# Editing a nanobody against a Tremellales DnaJ domain-containing protein

The target is a DnaJ domain-containing protein from Tremellales: MASLLSPLLWSFIPAQLTTTLLPHLSTHLPALFPPSPARTPQYAKNYRNVYTLLITGYLAYTLLQHDTTRGEDLYALLGVSRTVDDEGLKRAFRALSRRYHPDRAGESGGGVFILVRQAYEVLSDPIRRYAYDR

The starting nanobody, numbered sequentially along its chain: QVQLVESGGGLVQAGGSLRLSCTASGRTSSIYQMAWFRQAPGKEREFLATVLLSTGTTYYMDSVKGRFTISRDKGKNTVYLQMDSLKPEDTAVYYCTAEVYGPRPLDYWGQGTQVTVSS

The two are predicted to dock like this:
Amino acid sequence: MASLLSPLLWSFIPAQLTTTLLPHLSTHLPALFPPSPARTPQYAKNYRNVYTLLITGYLAYTLLQHDTTRGEDLYALLGVSRTVDDEGLKRAFRALSRRYHPDRAGESGGGVFILVRQAYEVLSDPIRRYAYDR
Amino acid sequence: QVQLVESGGGLVQAGGSLRLSCTASGRTSSIYQMAWFRQAPGKEREFLATVLLSTGTTYYMDSVKGRFTISRDKGKNTVYLQMDSLKPEDTAVYYCTAEVYGPRPLDYWGQGTQVTVSS
């Protein structure tokens, strides 16, 4: 449940969270997020910075959680079993990459693509997969 | 809905000063920031300055920094733009805007007030 919901829906939630947080960030951290109306380049810069920070922070948090939780989190991210063979792993990676590739999903999908790629890089290498599974 | 009324525009000589005011009415409790824009004939609208209503924190574009001052009337939904050392290039229609809290930016615009700076 949570693994399917997390990678598929996160491109939408960070946008909503960014627009909700910006007034508060401009209030409390005006040096980092100068207040600016929505129709200005400064607002677009603030939006991009917060959005990127949210995606990057979530990915870092998720990877730290997966590293401390043996095995299942990387497999859950790709939507495969812990016993998946190389062909099943490749198939799952291709499907998720097509959906979340930055060219298709835009900037909002790029964070999920990085996470999916990192999971595949660990699990597709027998040495790294063994170390992760230990 | 929020309604904005600008006032204080007019004709002024170069080097002079003018103070614009803008009062918000209606559902004003959701407004977190108010700002000033201007639009000269044949040009795109230009952002000038903004103020956060909760803290009074301001932000200015470099083109007007040091000459224009935005301020708010604490306890009222009124903001001011003090324009000093006016130049003929400052001739434009000046617009007040208000931005409200929400998951997407929603802004309200006044009708605008004409400022003309003669040389």

Every structure and binding outcome here is a computed prediction, with no laboratory measurement behind it.

Trial 1. S54T changes a CDR2 serine that grazes target T27, and P103D replaces a CDR3 proline whose backbone hydrogen-bonds to target T19. In summary, the pair is a predicted setback, and the starting design remains the current lead. The variant has no reliable pose from which to read contacts. A charge at binder position 103 may be unwelcome beside the target's helix, though the two edits are not separated here.

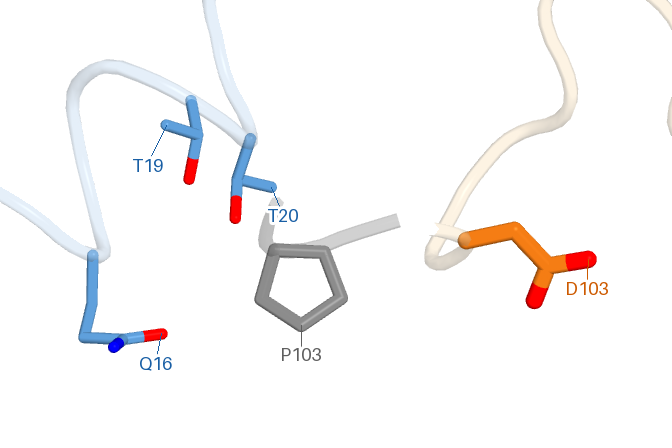
P103D laid onto the earlier pose, with the old side chain gray, the new one orange and target Q16, T19 and T20 blue. These views use one predicted model apiece and draw its polar contacts as dashes; some don't hold up in repeat predictions, and the text doesn't count them.

Trial 2. Q33R replaces a CDR1 glutamine that hydrogen-bonds to the backbone of target S36, while T50S trims a CDR2 threonine resting against target P35 and P37. Predicted binding goes down sharply, and no dependable complex emerges. Arginine may be too long for the backbone contact, or serine may lack a methyl group needed against the prolines.

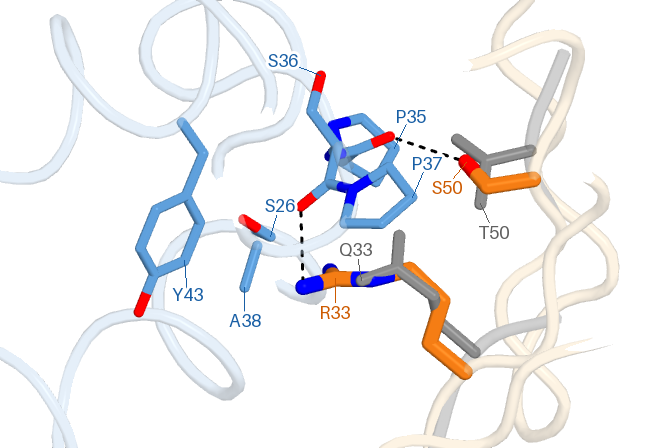
Q33R and T50S with target P35, S36, P37 and nearby residues.

Trial 3. S54T again changes the serine near target T27, now with P103V at the proline bonded to target T19. Against the target, this variant is predicted to perform on par with the current lead, and it is not kept. Binder T54 still grazes target T27, and binder V103 only brushes target Q16 and T19, so the backbone bond seems dispensable. Since trial 1 shares S54T, its loss points to the aspartate.

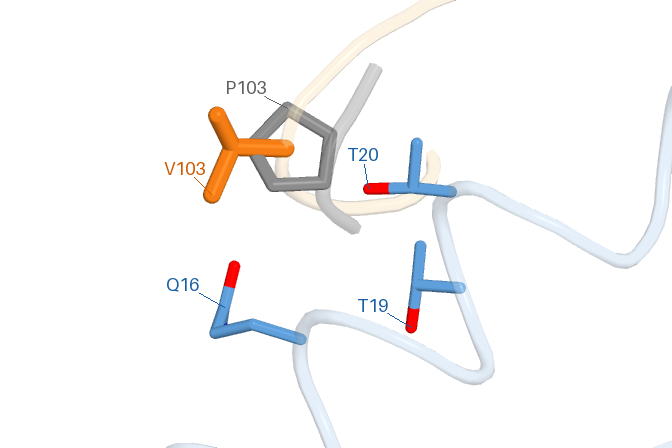
P103V beside target Q16, T19 and T20.

Trial 4. T50D puts an acid in place of the CDR2 threonine lying against target P35 and P37. With T50D present, the binder's hold is expected to loosen greatly. The variant cannot be placed with confidence. Proline rings offer a carboxylate no hydrogen-bond donor, so burying it there probably strips away its water without compensation.

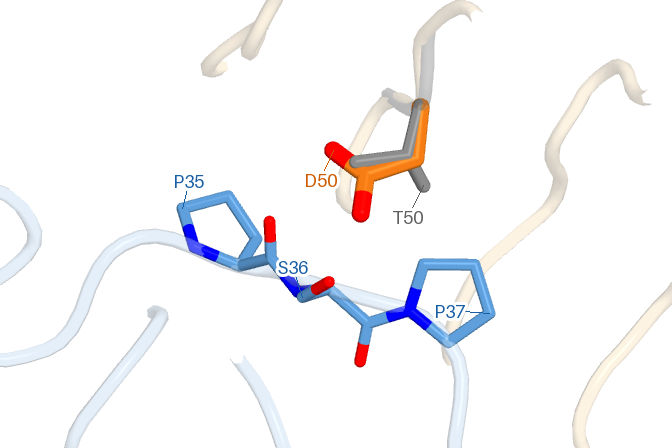
T50D laid onto the earlier pose, with target P35, S36 and P37.

Trial 5. Y32N in CDR1 and Y101R in CDR3 replace two tyrosines that both lean on target P23. The result is likely a poorer binder than the current lead, with no trustworthy pose. Aromatic faces pair well with proline rings, and removing both plausibly leaves this part of the target's helix poorly covered.

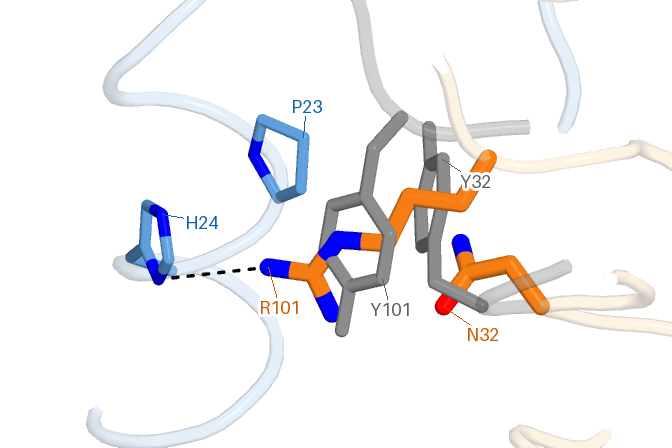
Y32N and Y101R near target P23 and H24.

Trial 6. Y32F removes the hydroxyl from the CDR1 tyrosine on target P23, and T55G removes a CDR2 side chain that just reaches target T27. The prediction amounts to a setback. The binding geometry is uncertain, so contacts cannot explain it. Glycine might make CDR2 too flexible, or phenylalanine might suit its site less well than tyrosine.

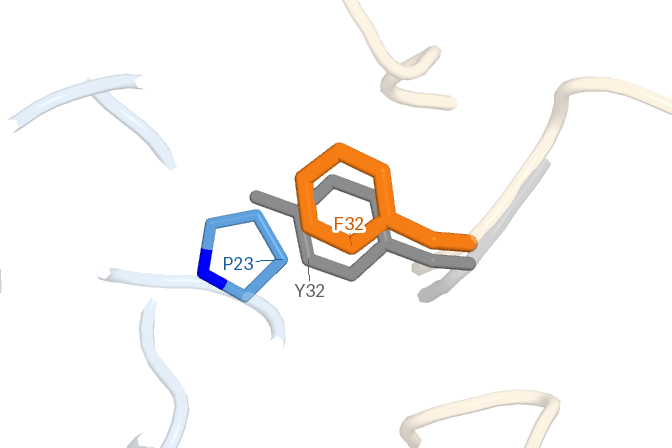
Y32F beside target P23.

Trial 7. Y101R replaces the CDR3 tyrosine on target P23, and D107Q neutralizes the CDR3 aspartate that forms a salt bridge with target R39. Predicted binding stays about where it is, and the starting design remains the current lead. Binder R101 skims target P23, while binder Q107 lightly meets target P37, A38 and R39. These weaker contacts do not explain why so little changes. The tolerance of Y101R here does cast suspicion on Y32N in trial 5.

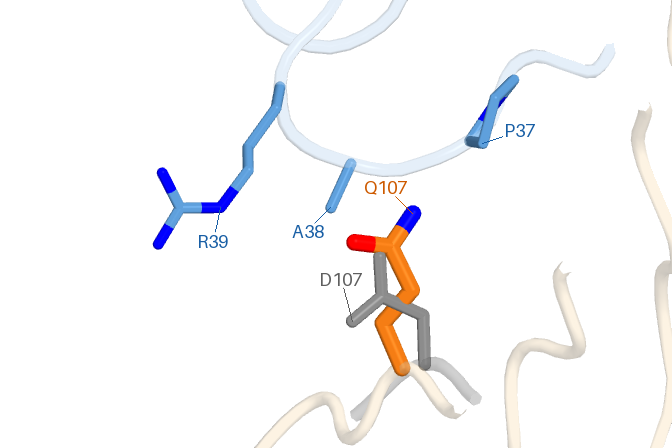
D107Q with target P37, A38 and R39.

Trial 8. P105T replaces a CDR3 proline that sits against target T19. This variant is predicted to perform better than the current lead and takes its place. Binder T105 hydrogen-bonds to target Y43. Elsewhere, binder E99 gains packing against target A38, and binder P103 settles against target Q16 while losing its backbone bond to target T19. The gain likely comes from a hydroxyl that proline cannot offer, perhaps helped by a small shift of the loop.

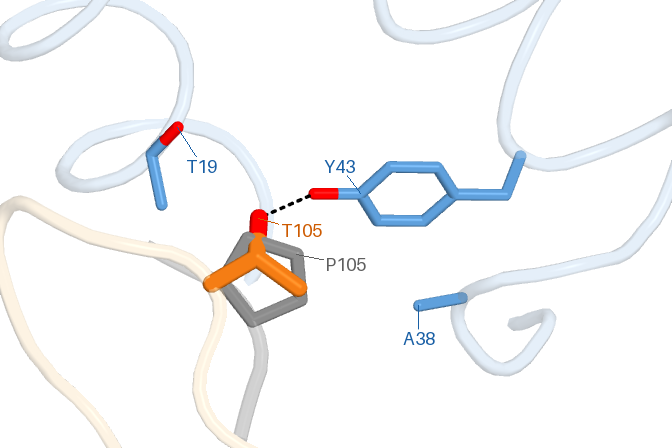
P105T among target T19, A38 and Y43.

Trial 9. A35W enlarges a CDR1 alanine tucked against target P37, and R104Y replaces a CDR3 arginine in faint contact with target T19. Taken together, they are a large predicted setback. No credible pose results. Tryptophan probably cannot fit where a methyl group already meets the target, although the tyrosine may also contribute.

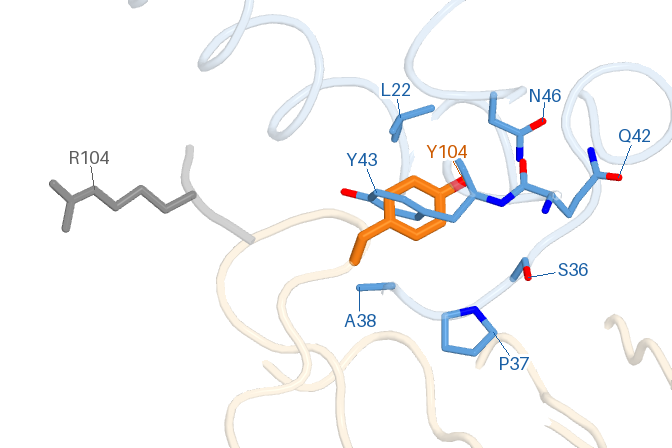
R104Y laid onto the earlier pose, with target residues including L22, P37 and Y43.

Trial 10. L52R and Y59R change two CDR2 residues: the leucine contacts target S26 and P35, and the tyrosine covers target P34, P35 and Q42. With both arginines, the design is likely a far poorer binder than the current lead. Its position on the target is unresolved. Two long, charged side chains are presumably a poor match for the nonpolar rings of this proline pair.

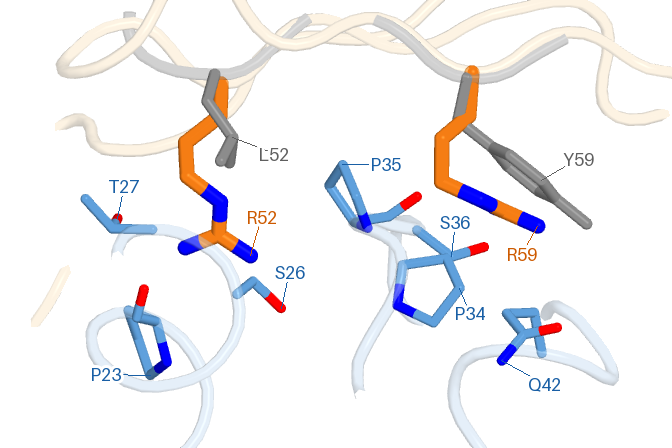
L52R and Y59R laid onto the earlier pose, around target S26, P34, P35 and Q42.

Trial 11. R104D reverses the charge of the CDR3 arginine that brushes target T19. The computed verdict is a major setback. Binder D104 makes no lasting target contact, and CDR3 loses its hydrogen bond to target Y43 along with its packing against target H24 and Q16. New contacts from binder L52 to target T27 and binder T57 to target P30 do not compensate. A residue that hardly meets the target may still govern how its loop sits.

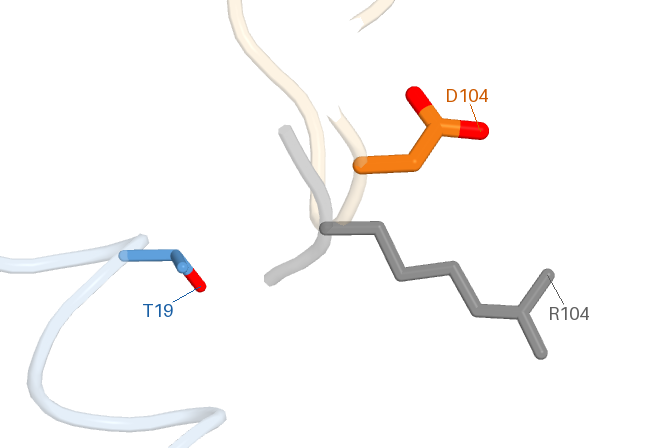
R104D with target T19.

Trial 12. G102A adds a methyl group to a CDR3 glycine that skims target T19 and T20. Modelled binding goes down. Binder A102 has no consistent target contact, and CDR3 loses packing against target A38 and Q16, although CDR2 gains contact with target P30 and a hydrogen bond to target Q42. Glycine may allow a backbone turn or close approach that alanine resists.

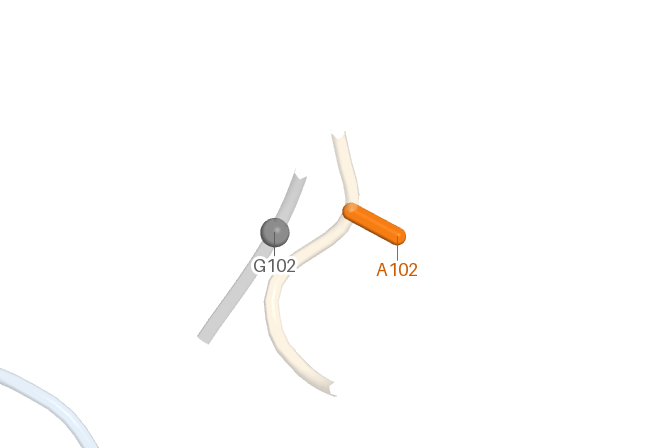
G102A, with no target residue close enough to be drawn.

Trial 13. S54A changes the CDR2 serine at the edge of target T27, and Y101A removes the CDR3 ring lying on target P23 and H24. The variant is predicted to perform far worse than the current lead and finds no convincing pose. Losing the ring is the likelier cause, though it is not isolated. Since arginine is tolerated in trial 7, binder position 101 may need bulk more than aromaticity.

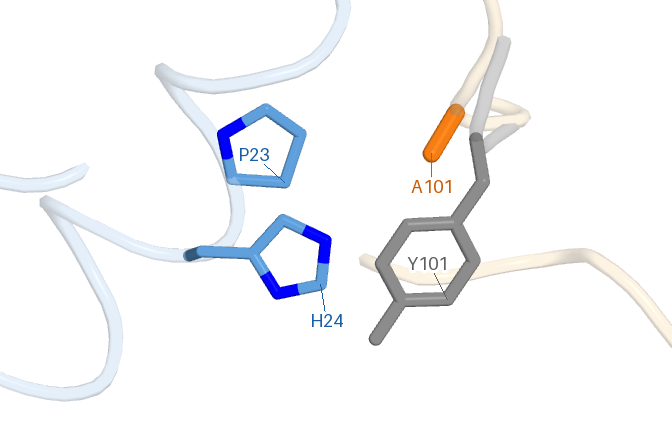
Y101A near target P23 and H24.

Trial 14. Y32K alone replaces the CDR1 tyrosine resting on target P23. With this lysine in place, the binder's hold is expected to loosen severely. New contacts cannot be assigned reliably. A flexible, charged chain probably cannot replace a flat ring against proline, which also fits the loss with Y32N in trial 5.

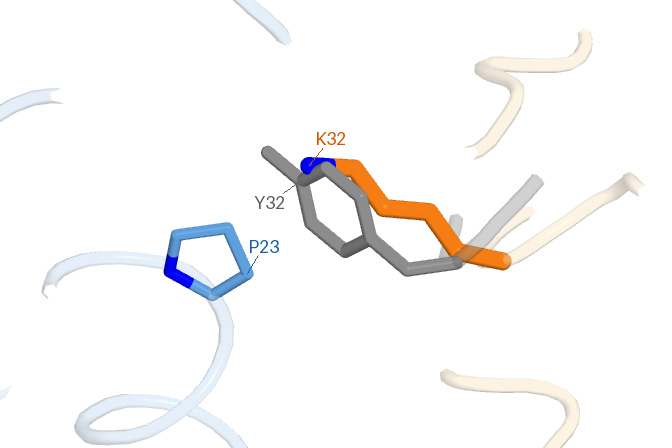
Y32K beside target P23.

Trial 15. D107Y replaces the CDR3 aspartate that is salt-bridged to target R39. This likely makes a much poorer binder than the current lead, and no well-defined complex appears. Lost charge may not be the whole explanation, because glutamine is tolerated in trial 7, albeit in a different background. The bulky ring may also crowd the target's loop.

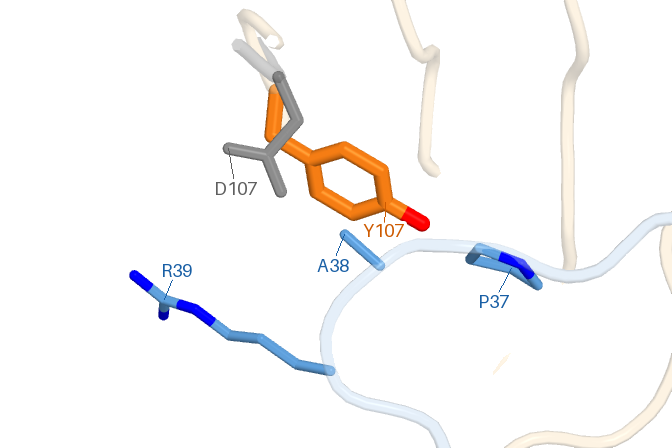
D107Y with target P37, A38 and R39.

Trial 16. Y59Q replaces the CDR2 tyrosine spanning target P34, P35 and Q42, and R104V replaces the CDR3 arginine grazing target T19. In sum, the pair is a predicted improvement, and both edits join P105T in the current lead. Binder Q59 retains packing only against target P35, and binder V104 still just reaches target T19. Framework W109 gains packing against target R39, while binder Q33 loses packing against target S36. These contacts do not clearly explain the gain. Valine may steady CDR3, but neither edit can be credited alone.

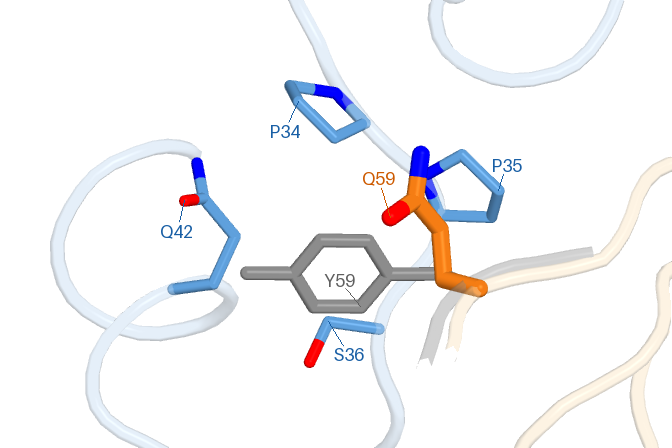
Y59Q with target P34, P35, S36 and Q42.

Trial 17. E99K reverses the charge of a CDR3 glutamate that lies against target P37 and A38 and hydrogen-bonds to the latter's backbone. Predicted binding drops steeply, leaving no reliable pose. The carboxylate presumably accepts a bond from the backbone NH, which lysine's side chain cannot do. Nearby target R39 may also repel the new positive charge.

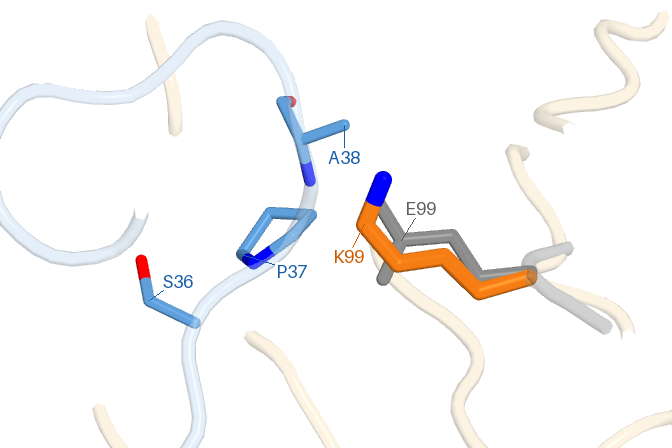
E99K laid onto the earlier pose, with target S36, P37 and A38.

Trial 18. Y32W enlarges the CDR1 ring on target P23, and E99D shortens the CDR3 acid that contacts target P37 and bonds to the backbone of target A38. This variant is predicted to perform better than the current lead, and both edits are kept. Binder W32 stays on target P23, while binder D99 keeps the hydrogen bond without the glutamate's packing. Binder Q33 regains packing against target S36 and binder D107 adds packing against target A38, while binder T57 leaves target P35. A broader ring may cover the proline better, or a shorter acid may draw the target's loop closer.

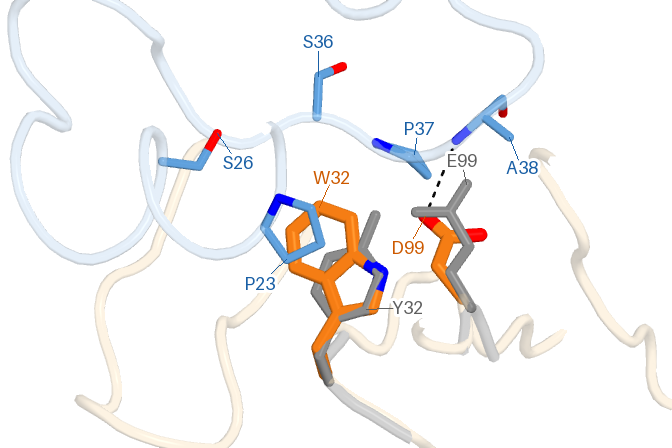
Y32W and E99D with target P23, S26, S36, P37 and A38.

The best design overall carries Y32W, Y59Q, E99D, R104V and P105T: QVQLVESGGGLVQAGGSLRLSCTASGRTSSIWQMAWFRQAPGKEREFLATVLLSTGTTQYMDSVKGRFTISRDKGKNTVYLQMDSLKPEDTAVYYCTADVYGPVTLDYWGQGTQVTVSS

It is predicted to bind far better than the starting design, with moderate confidence in its modelled interface.

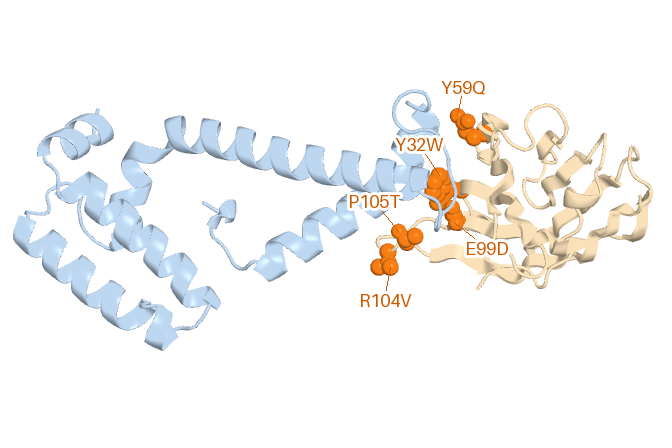
The whole final complex, with the target pale blue, the binder pale orange and the side chains that differ from the start as orange spheres.

The predictions favor a binder that cradles the target's loop from P35 to T40 while covering target P23 on a neighboring helix. Binder A35, T50, L52 and Q59, with framework F37 and F47, give target P35 and P37 an uncharged surface to rest on. The loop's backbone calls for hydrogen-bond partners: binder Q33 for target S36, and an acid at binder position 99 for target A38. Binder D107 and W109 meet target R39, which also lies close to the like charge of framework R45.

Along the helices, the predictions favor tryptophan or tyrosine at binder position 32, a large side chain at 101, glycine at 102, and threonine at 105 to reach target Y43. Valine at binder position 104 is favored in combination with Q59, as is W32 in combination with D99.

The predictions disfavor aspartate at binder positions 50, 103 and 104, lysine at 32 and 99, and tyrosine at 107. Paired edits also warn, less specifically, against tryptophan at binder position 35 and arginine at 33, 52 and 59, where added bulk or charge faces the target's proline-rich loop.